Side-chain changes in a minibinder against a universal stress protein

An arginine on a loop of the target, a universal stress protein from Alphaproteobacteria, meets two helices of an 82-residue minibinder. A neighboring target helix and a second loop complete the site.

Target sequence: MLKNIMCPIDGSDCSFRALQHAAQLAKHLNAQLTVLIVVEFVVGRKDTLVNWDKQTIQSMQDQANQIATAAGVLETNIIVEKSRDVSFTIVDCAIEKDMDLIVMGASGKGGFKSFMLGSISNDVVRKSACPVTIVH

Starting binder: MSKKDWKRYSEVLKREKEIEFLLYPAEETGNEELKPDYKKALKGVEEYIKQADGFEEVTPEMIQDLKNVREIAKKNIKKEEQ

The predicted pose of the binder on its target:
């Protein structure tokens, strides 16, 4: 039975479409929805945010909450993690939080590609211990 | 990757976060009163490099980043001793 659904996002349109799907599933299944934002960083560099500033991260959290609320999900757990290894962290977080399903976009911030998975989603599919739904 | 290697790699990534906090606690938290602990960071990174020996999941790039951290810590310890 699916009770815990996790959706990683990176601020791309594809990731937010995946979140819309995850939120509708969570609503219909009466499952808990967890949104995961992984901020890429490299130890020893003074700026701890390699890809995004704090305002951008806050905007992603705000939009994630708006999407979940619009789907009728009353409480959404949003996790922000820092890591050099995004795909590993997605899978590891799903294991540690006992997630039943990962719902994620086929591609990320690198834009629109034909039918191929982006490197992060491809890695997650290969490494995941639970089912993965890919949203185009 | 085995379950044992998975857990070991997870700890490696966690250790990097801990070292980052020791180097830049004010930046990490927004609390400008927090001061770095370079001696603790140096000890942590040296233990990490030693423990990473022979573990393929820790790439040469990751090791080089840690060697850079080691030099940052050593440099700042010398500044504090002046």
């Amino acid at each position: 039975m699916l009770k815990n659904i996790m959706c990683p996002i990176d601020g791309s349109d594809c990731s937010f479409r995946a979140l819309q799907h995850a939120a509708q599933l969570a609503k219909h299944l009466n499952a808990q929805l967890t949104v995961l934002i992984v901020v890429e960083f490299v130890v020893g560099r003074k700026d701890t945010l390699v890809n995004w500033d704090k305002q951008t991260i806050q905007s992603m959290q705000d939009q994630a909450n708006q999407i979940a609320t619009a789907a009728g999900v009353l409480e959404t757990n949003i996790i922000v993690e820092k890591s050099r290894d995004v795909s590993f962290t997605i899978v590891d977080c799903a294991i540690e939080k006992d997630m039943d399903l990962i719902v994620m976009g086929a591609s990320g911030k690198g834009g629109f590609k034909s039918f191929m998975l982006g490197s992060i989603s491809n890695d997650v599919v290969r490494k995941s211990a639970c089912p993965v739904t890919i949203v185009h | 990757m085995s379950k044992k290697d998975w857990k070991r790699y997870s700890e490696v990534l966690k250790r990097e976060k801990e070292i980052e906090f020791l180097l830049y606690p004010a930046e990490e938290t927004g609390n400008e009163e927090l001061k770095p602990d370079y001696k603790k960071a140096l000890k942590g990174v040296e233990e990490y490099i030693k423990q990473a020996d022979g573990f393929e999941e820790v790439t040469p790039e990751m090791i080089q980043d840690l060697k850079n951290v080691r030099e940052i810590a050593k440099k700042n310890i010398k500044k504090e001793e002046q």

All structures and effects described here are computational predictions of the interface, not measurements. Each mutant is compared with the template, the best binder so far, and its changes are discarded unless it becomes the new template.

(1) Within the binder, W6F+Y24Q sharply decreases predicted affinity. F6 still lies against target F88, V91, D92 and I95, but lacks the indole NH that can hydrogen-bond to D92. Q24 loses the tyrosine's hydrogen bond to the target G44 backbone and its packing against G44 and K46. Binder E20 also releases G44, and binder E28 loses its salt bridge to target K82, while binder E61 gains one to target R45.

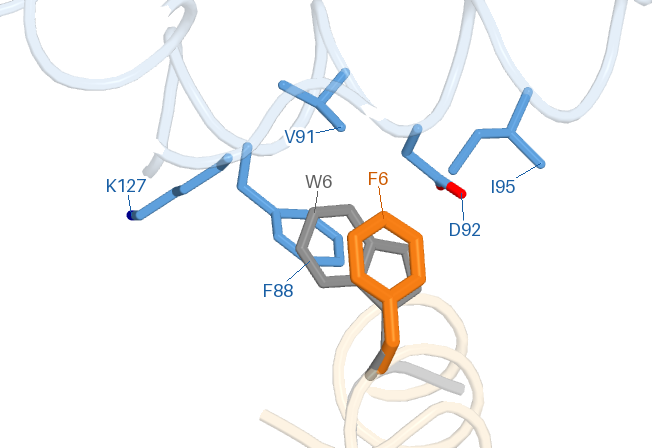
W6F near target F88, V91, D92 and I95, with the old side chain gray, the new one orange and target residues blue. Here and below, any dashes link polar atoms that lie close in one sampled model; the discussion ignores those that don't recur across predictions.

(2) Following K17V+E61K, the complex shows improved predicted binding, and this mutant becomes the template. V17, on helix 1, retains contact with target F41 and K82 but gives up the salt bridge to E81. K61, on helix 4, brings a positive charge near target R84. Binder L13 newly reaches target D85. Valine may suit the nonpolar F41 ring, but the contacts do not clearly explain the gain.

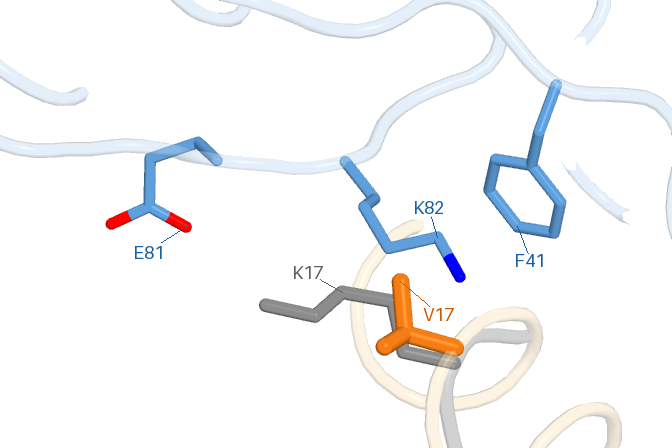
K17V beside target F41, E81 and K82.

(3) L13H+V69T is predicted to bind far more loosely than the template. No reliable bound structure emerges. In the template, L13 rests against target R84, D85 and F88, and V69 against target V43. Both replacements add polarity, which may be costly at these packed positions.

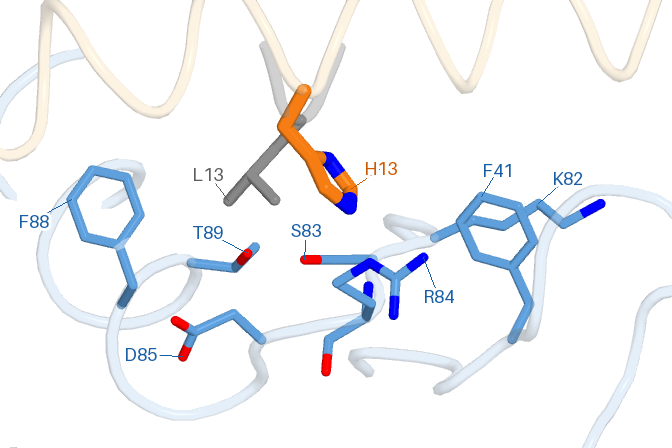
L13H, overlaid on the earlier pose, near target R84, D85 and F88.

(4) When I19V+E27M is introduced, predicted binding is weakened. V19 still touches target V43, with a smaller side chain. On helix 2, neutral M27 only grazes target K46, with which the glutamate formed a salt bridge. The missing charge pair is a plausible cause.

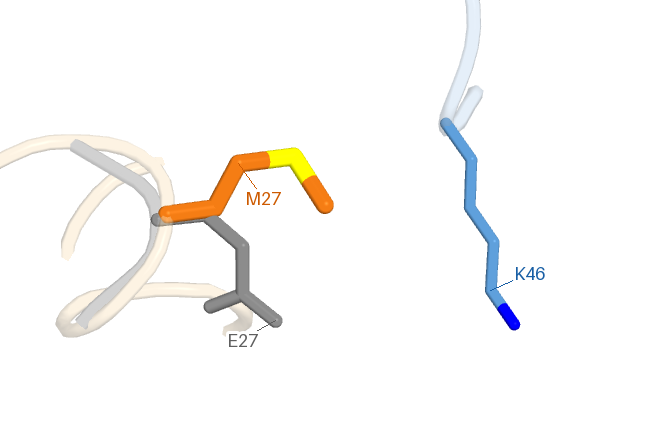
E27M beside target K46.

(5) The L23Y+E27M pair greatly decreases predicted affinity. The complex cannot be modelled with confidence. The K46 salt bridge is again unavailable, and a bulky ring replaces a leucine that just brushed target G44. Since E27M permits a defined pose in mutant 4, the tyrosine may be the additional burden.

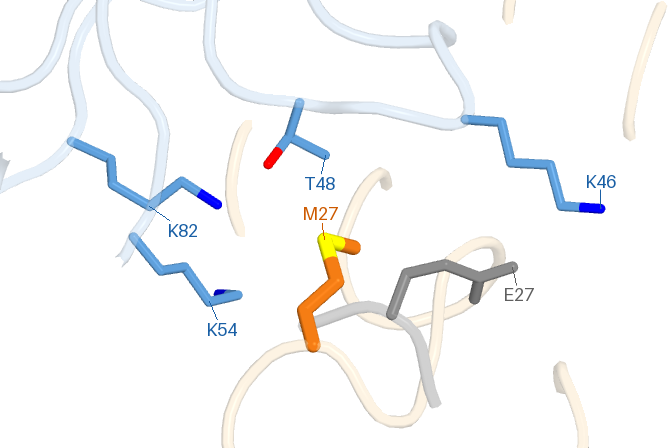
E27M, overlaid on the earlier pose, near target K46, T48, K54 and K82.

(6) Following E20N+L23N, modelled binding is severely impaired. The binder has no dependable placement. Template E20 lies against target F41, V43 and T48 and hydrogen-bonds to the G44 backbone. The shorter asparagine may fail to span that distance, although the polar replacement of L23 could also contribute.

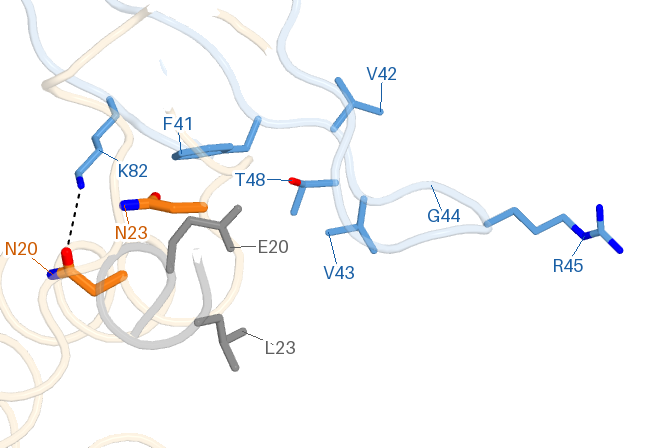
E20N+L23N near target F41, V43, G44 and T48.

(7) E16Y+M62Y is predicted to bind much more loosely than the template. Y16 extends its packing to target F41 and V42 and hydrogen-bonds to R84 and the V43 backbone. Y62 stays against target R84 and adds a hydrogen bond to D85. However, the E16 salt bridge to R84 disappears, and binder V17 leaves target K82. The added contacts apparently do not compensate.

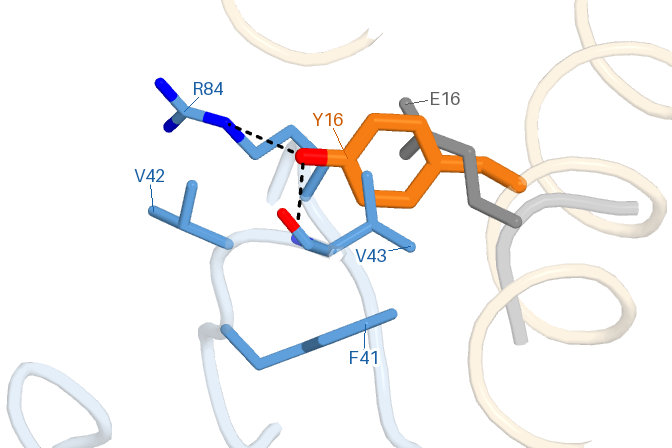
E16Y beside target F41, V42, V43 and R84.

(8) With E20L+Y24F in the template, predicted binding is greatly weakened. Neither new side chain can hydrogen-bond to the target G44 backbone, as both originals did. L20 keeps target F41 and V43, but F24 leaves G44, R45 and K46, and binder E16 and I19 slip off V43. Because glycine offers only backbone, polar partners may be what holds this loop in position.

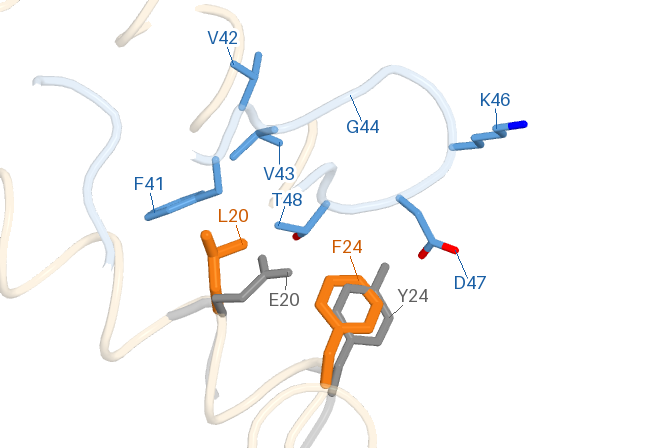
E20L+Y24F near target F41, V43, G44 and K46.

(9) Within the binder, S10K+E20Y decreases predicted affinity. K10 replaces the serine's hydrogen bond to target D92 with salt bridges to D92 and E96, while binder K14 loses E96. Y20 contacts target F41 and V50 but abandons V43 and G44, and binder I19 also leaves V43. New backbone hydrogen bonds, from binder N68 to G44 and binder E16 to V43, may partly offset these losses.

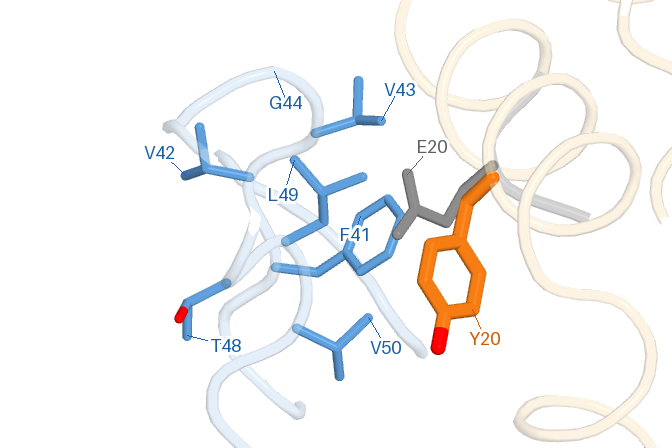
E20Y near target F41, V43, G44 and V50.

(10) Following E20R+V69I, the complex shows a large loss of predicted binding. R20 retains target F41, loses the G44 hydrogen bond and places a like charge near R84. I69 makes no stable contact where valine touched target V43. Binder E16 and I19 also leave V43, and Y24 stops packing against G44, suggesting a displaced target loop.

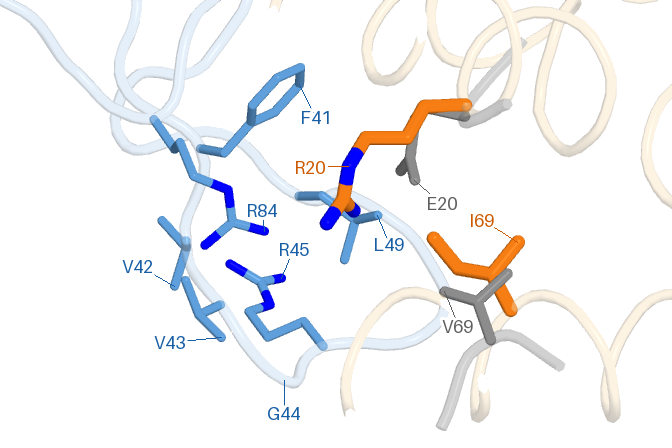
E20R+V69I near target F41, V43, G44 and R84.

(11) L13I+E28Y is expected to bind more loosely than the template. I13, branched closer to the backbone, keeps target R84 and F88 but not D85. Y28 leans against target K82, without the glutamate's salt bridge to that lysine or its hydrogen bond to T48. Either change could be responsible.

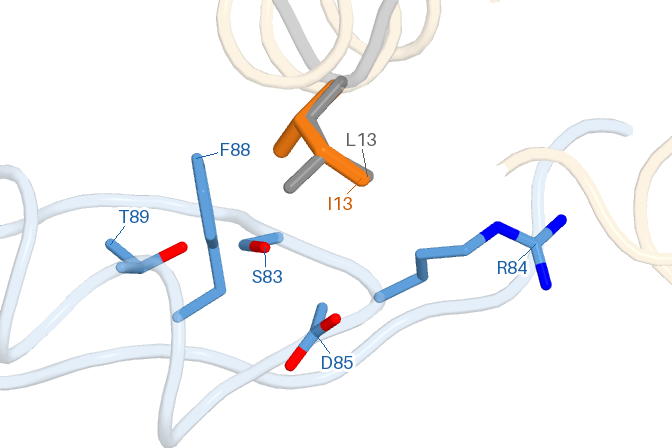
L13I near target R84, D85 and F88.

(12) When S10K+V17K is introduced, predicted binding is essentially unchanged, and the template is retained. K10 again pairs with target D92 and E96 as binder K14 loses E96. The restored K17 touches target F41 but not K82. The effects may cancel or both be small, and the result tentatively points to E20Y as the liability in mutant 9.

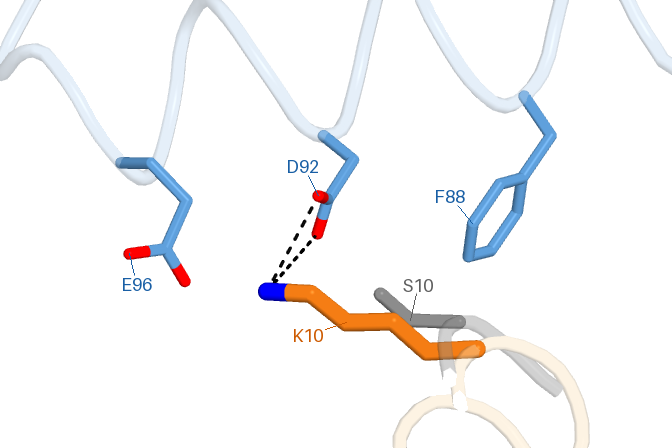
S10K beside target F88, D92 and E96.

(13) The E20L+D65A pair sharply decreases predicted affinity. L20 contacts target F41 and L49 but loses V43 and the G44 hydrogen bond. On helix 4, A65 cannot maintain the aspartate's salt bridge to target R84. Binder E16 and I19 again leave V43, so the attachments to both target loops appear to suffer.

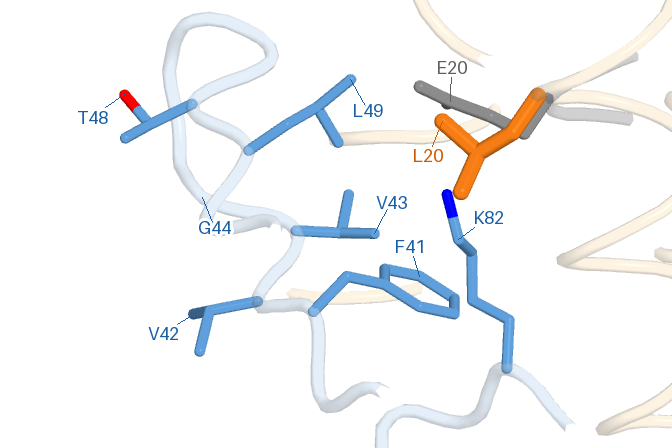
E20L near target F41, V43, G44 and L49.

(14) Following E27D+D65E, modelled binding is impaired. Both changes preserve charge and alter length. E65 keeps the salt bridge to target R84 and adds contact with V42, whereas D27 loses the bridge to target K46 and scarcely reaches it. Insufficient reach at position 27 is the likelier explanation.

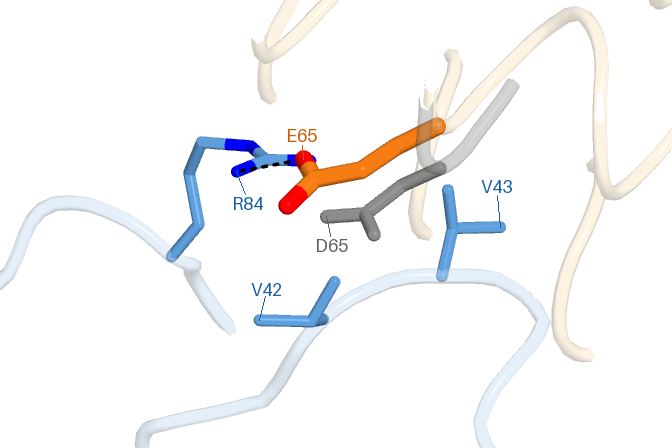
D65E beside target V42, V43 and R84.

(15) E16D+Y24Q is expected to bind far more loosely than the template. Its bound geometry is too uncertain to interpret. Aspartate may be too short to touch target V43 and pair with R84 as E16 does. Y24Q also removes the ring that lay along target G44, R45 and K46, so the effects cannot be separated.

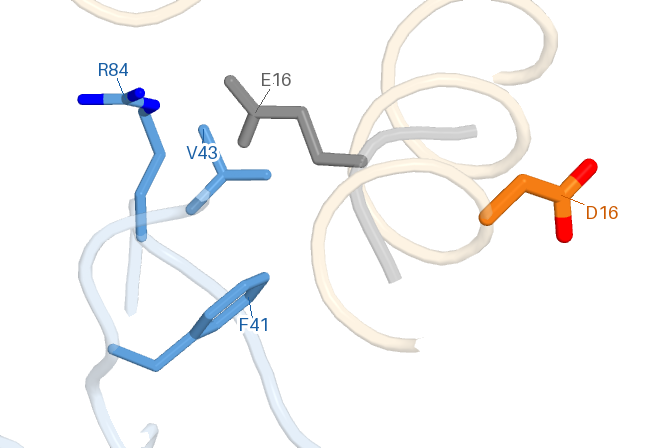
E16D, overlaid on the earlier pose, near target F41, V43 and R84.

(16) With S10R+V45A in the template, predicted binding is improved, and this mutant becomes the new template. R10 keeps the serine's contact with target F88 and both packs against and forms salt bridges with D92 and E96, as binder K14 loses E96. Its broad guanidinium group plausibly suits these acids, and K10 lacked the E96 packing. Binder position 45, on helix 3, has no stable target contact before or after, but an indirect contribution remains possible.

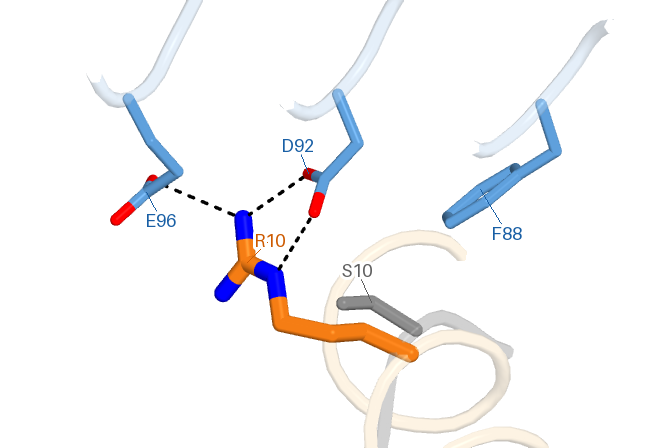
S10R beside target F88, D92 and E96.

(17) Within the binder, Y9V+R10D greatly decreases predicted affinity. No trustworthy pose is obtained. Valine lacks the ring that met target F88 and the hydroxyl that hydrogen-bonded to D85. D10 reverses the charge facing target D92 and E96, probably turning attraction into repulsion.

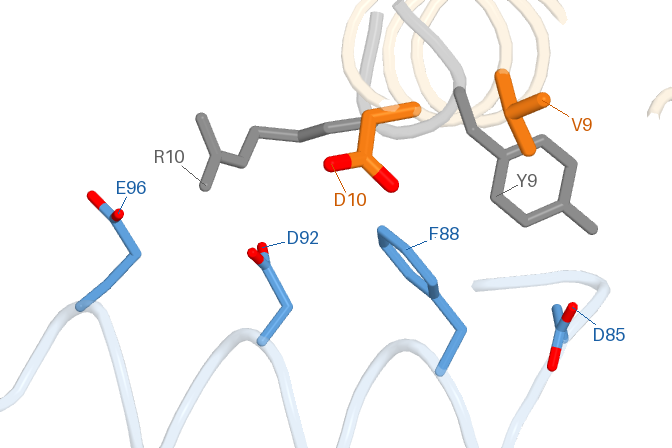
Y9V+R10D, overlaid on the earlier pose, near target D85, F88, D92 and E96.

(18) Following E28G+V69L, predicted binding is severely impaired. G28 makes a backbone hydrogen bond to target K82 but loses the salt bridge and the L49 contact. L69 still touches target V43, yet binder I19 and E20 no longer do, and Y24 loses its G44 hydrogen bond. The larger leucine may shift the loop, and glycine may loosen helix 2.

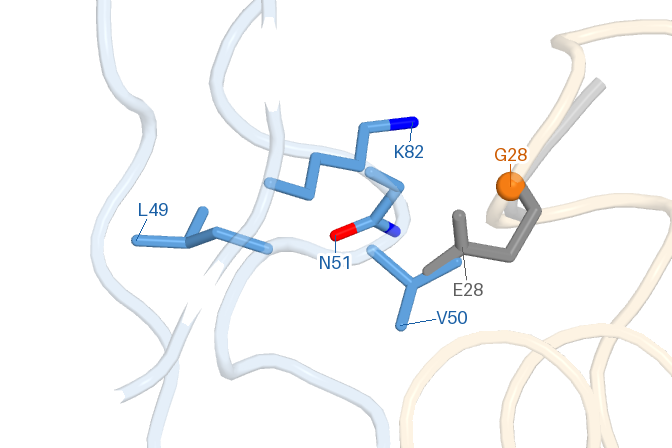
E28G near target L49, V50, N51 and K82.

(19) E28D+V69A is predicted to bind more loosely than the template. D28 preserves the salt bridge to target K82 and adds a backbone hydrogen bond, but loses L49. The small A69 only skims target V43, and binder Y24 again loses its G44 hydrogen bond. Reduced packing at either position may account for the decline.

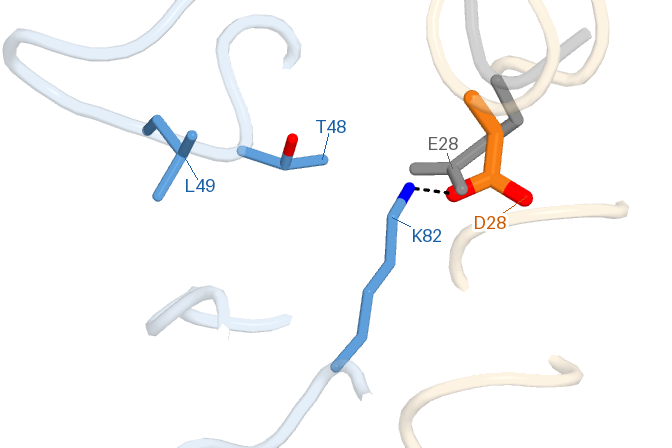
E28D near target T48, L49 and K82.

The best design is mutant 16, which carries S10R+K17V+V45A+E61K. It has a confidently modelled interface and is predicted to bind better than the starting binder.

Final binder: MSKKDWKRYREVLKREVEIEFLLYPAEETGNEELKPDYKKALKGAEEYIKQADGFEEVTPKMIQDLKNVREIAKKNIKKEEQ

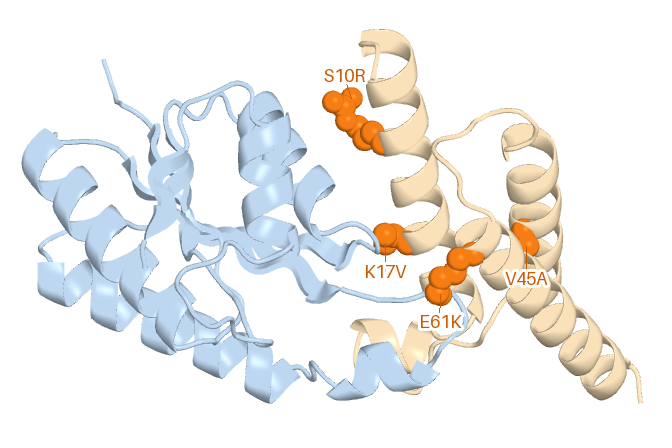
The final complex, with the target pale blue, the binder pale orange and side chains that differ from the start as orange spheres.

Because changes are made in pairs, preferences at individual positions remain inferences. Along the target helix, the predictions favor binder W6, Y9 and L13 around F88, with W6 hydrogen-bonding to target D92 and Y9 to nearby D85. A positive side chain at binder position 10, preferably arginine, suits target D92 and E96.

The target's basic residues appear to call for acids of adequate length: binder E16 and D65 for R84, E27 for K46, and E28 for K82. At the target loop from F41 to G44, the predictions favor binder E20 and Y24 as backbone hydrogen-bond partners, with V17 against F41 and I19 and V69 against V43. Every mutant that replaces E20, Y24 or V69 has weaker predicted binding.

The predictions argue against shortening or neutralizing the glutamates, exchanging the loop's hydrogen-bond partners for hydrophobic residues, resizing V69, or placing an acid opposite D92 and E96. Added aromatic contacts do not appear to make up for lost salt bridges.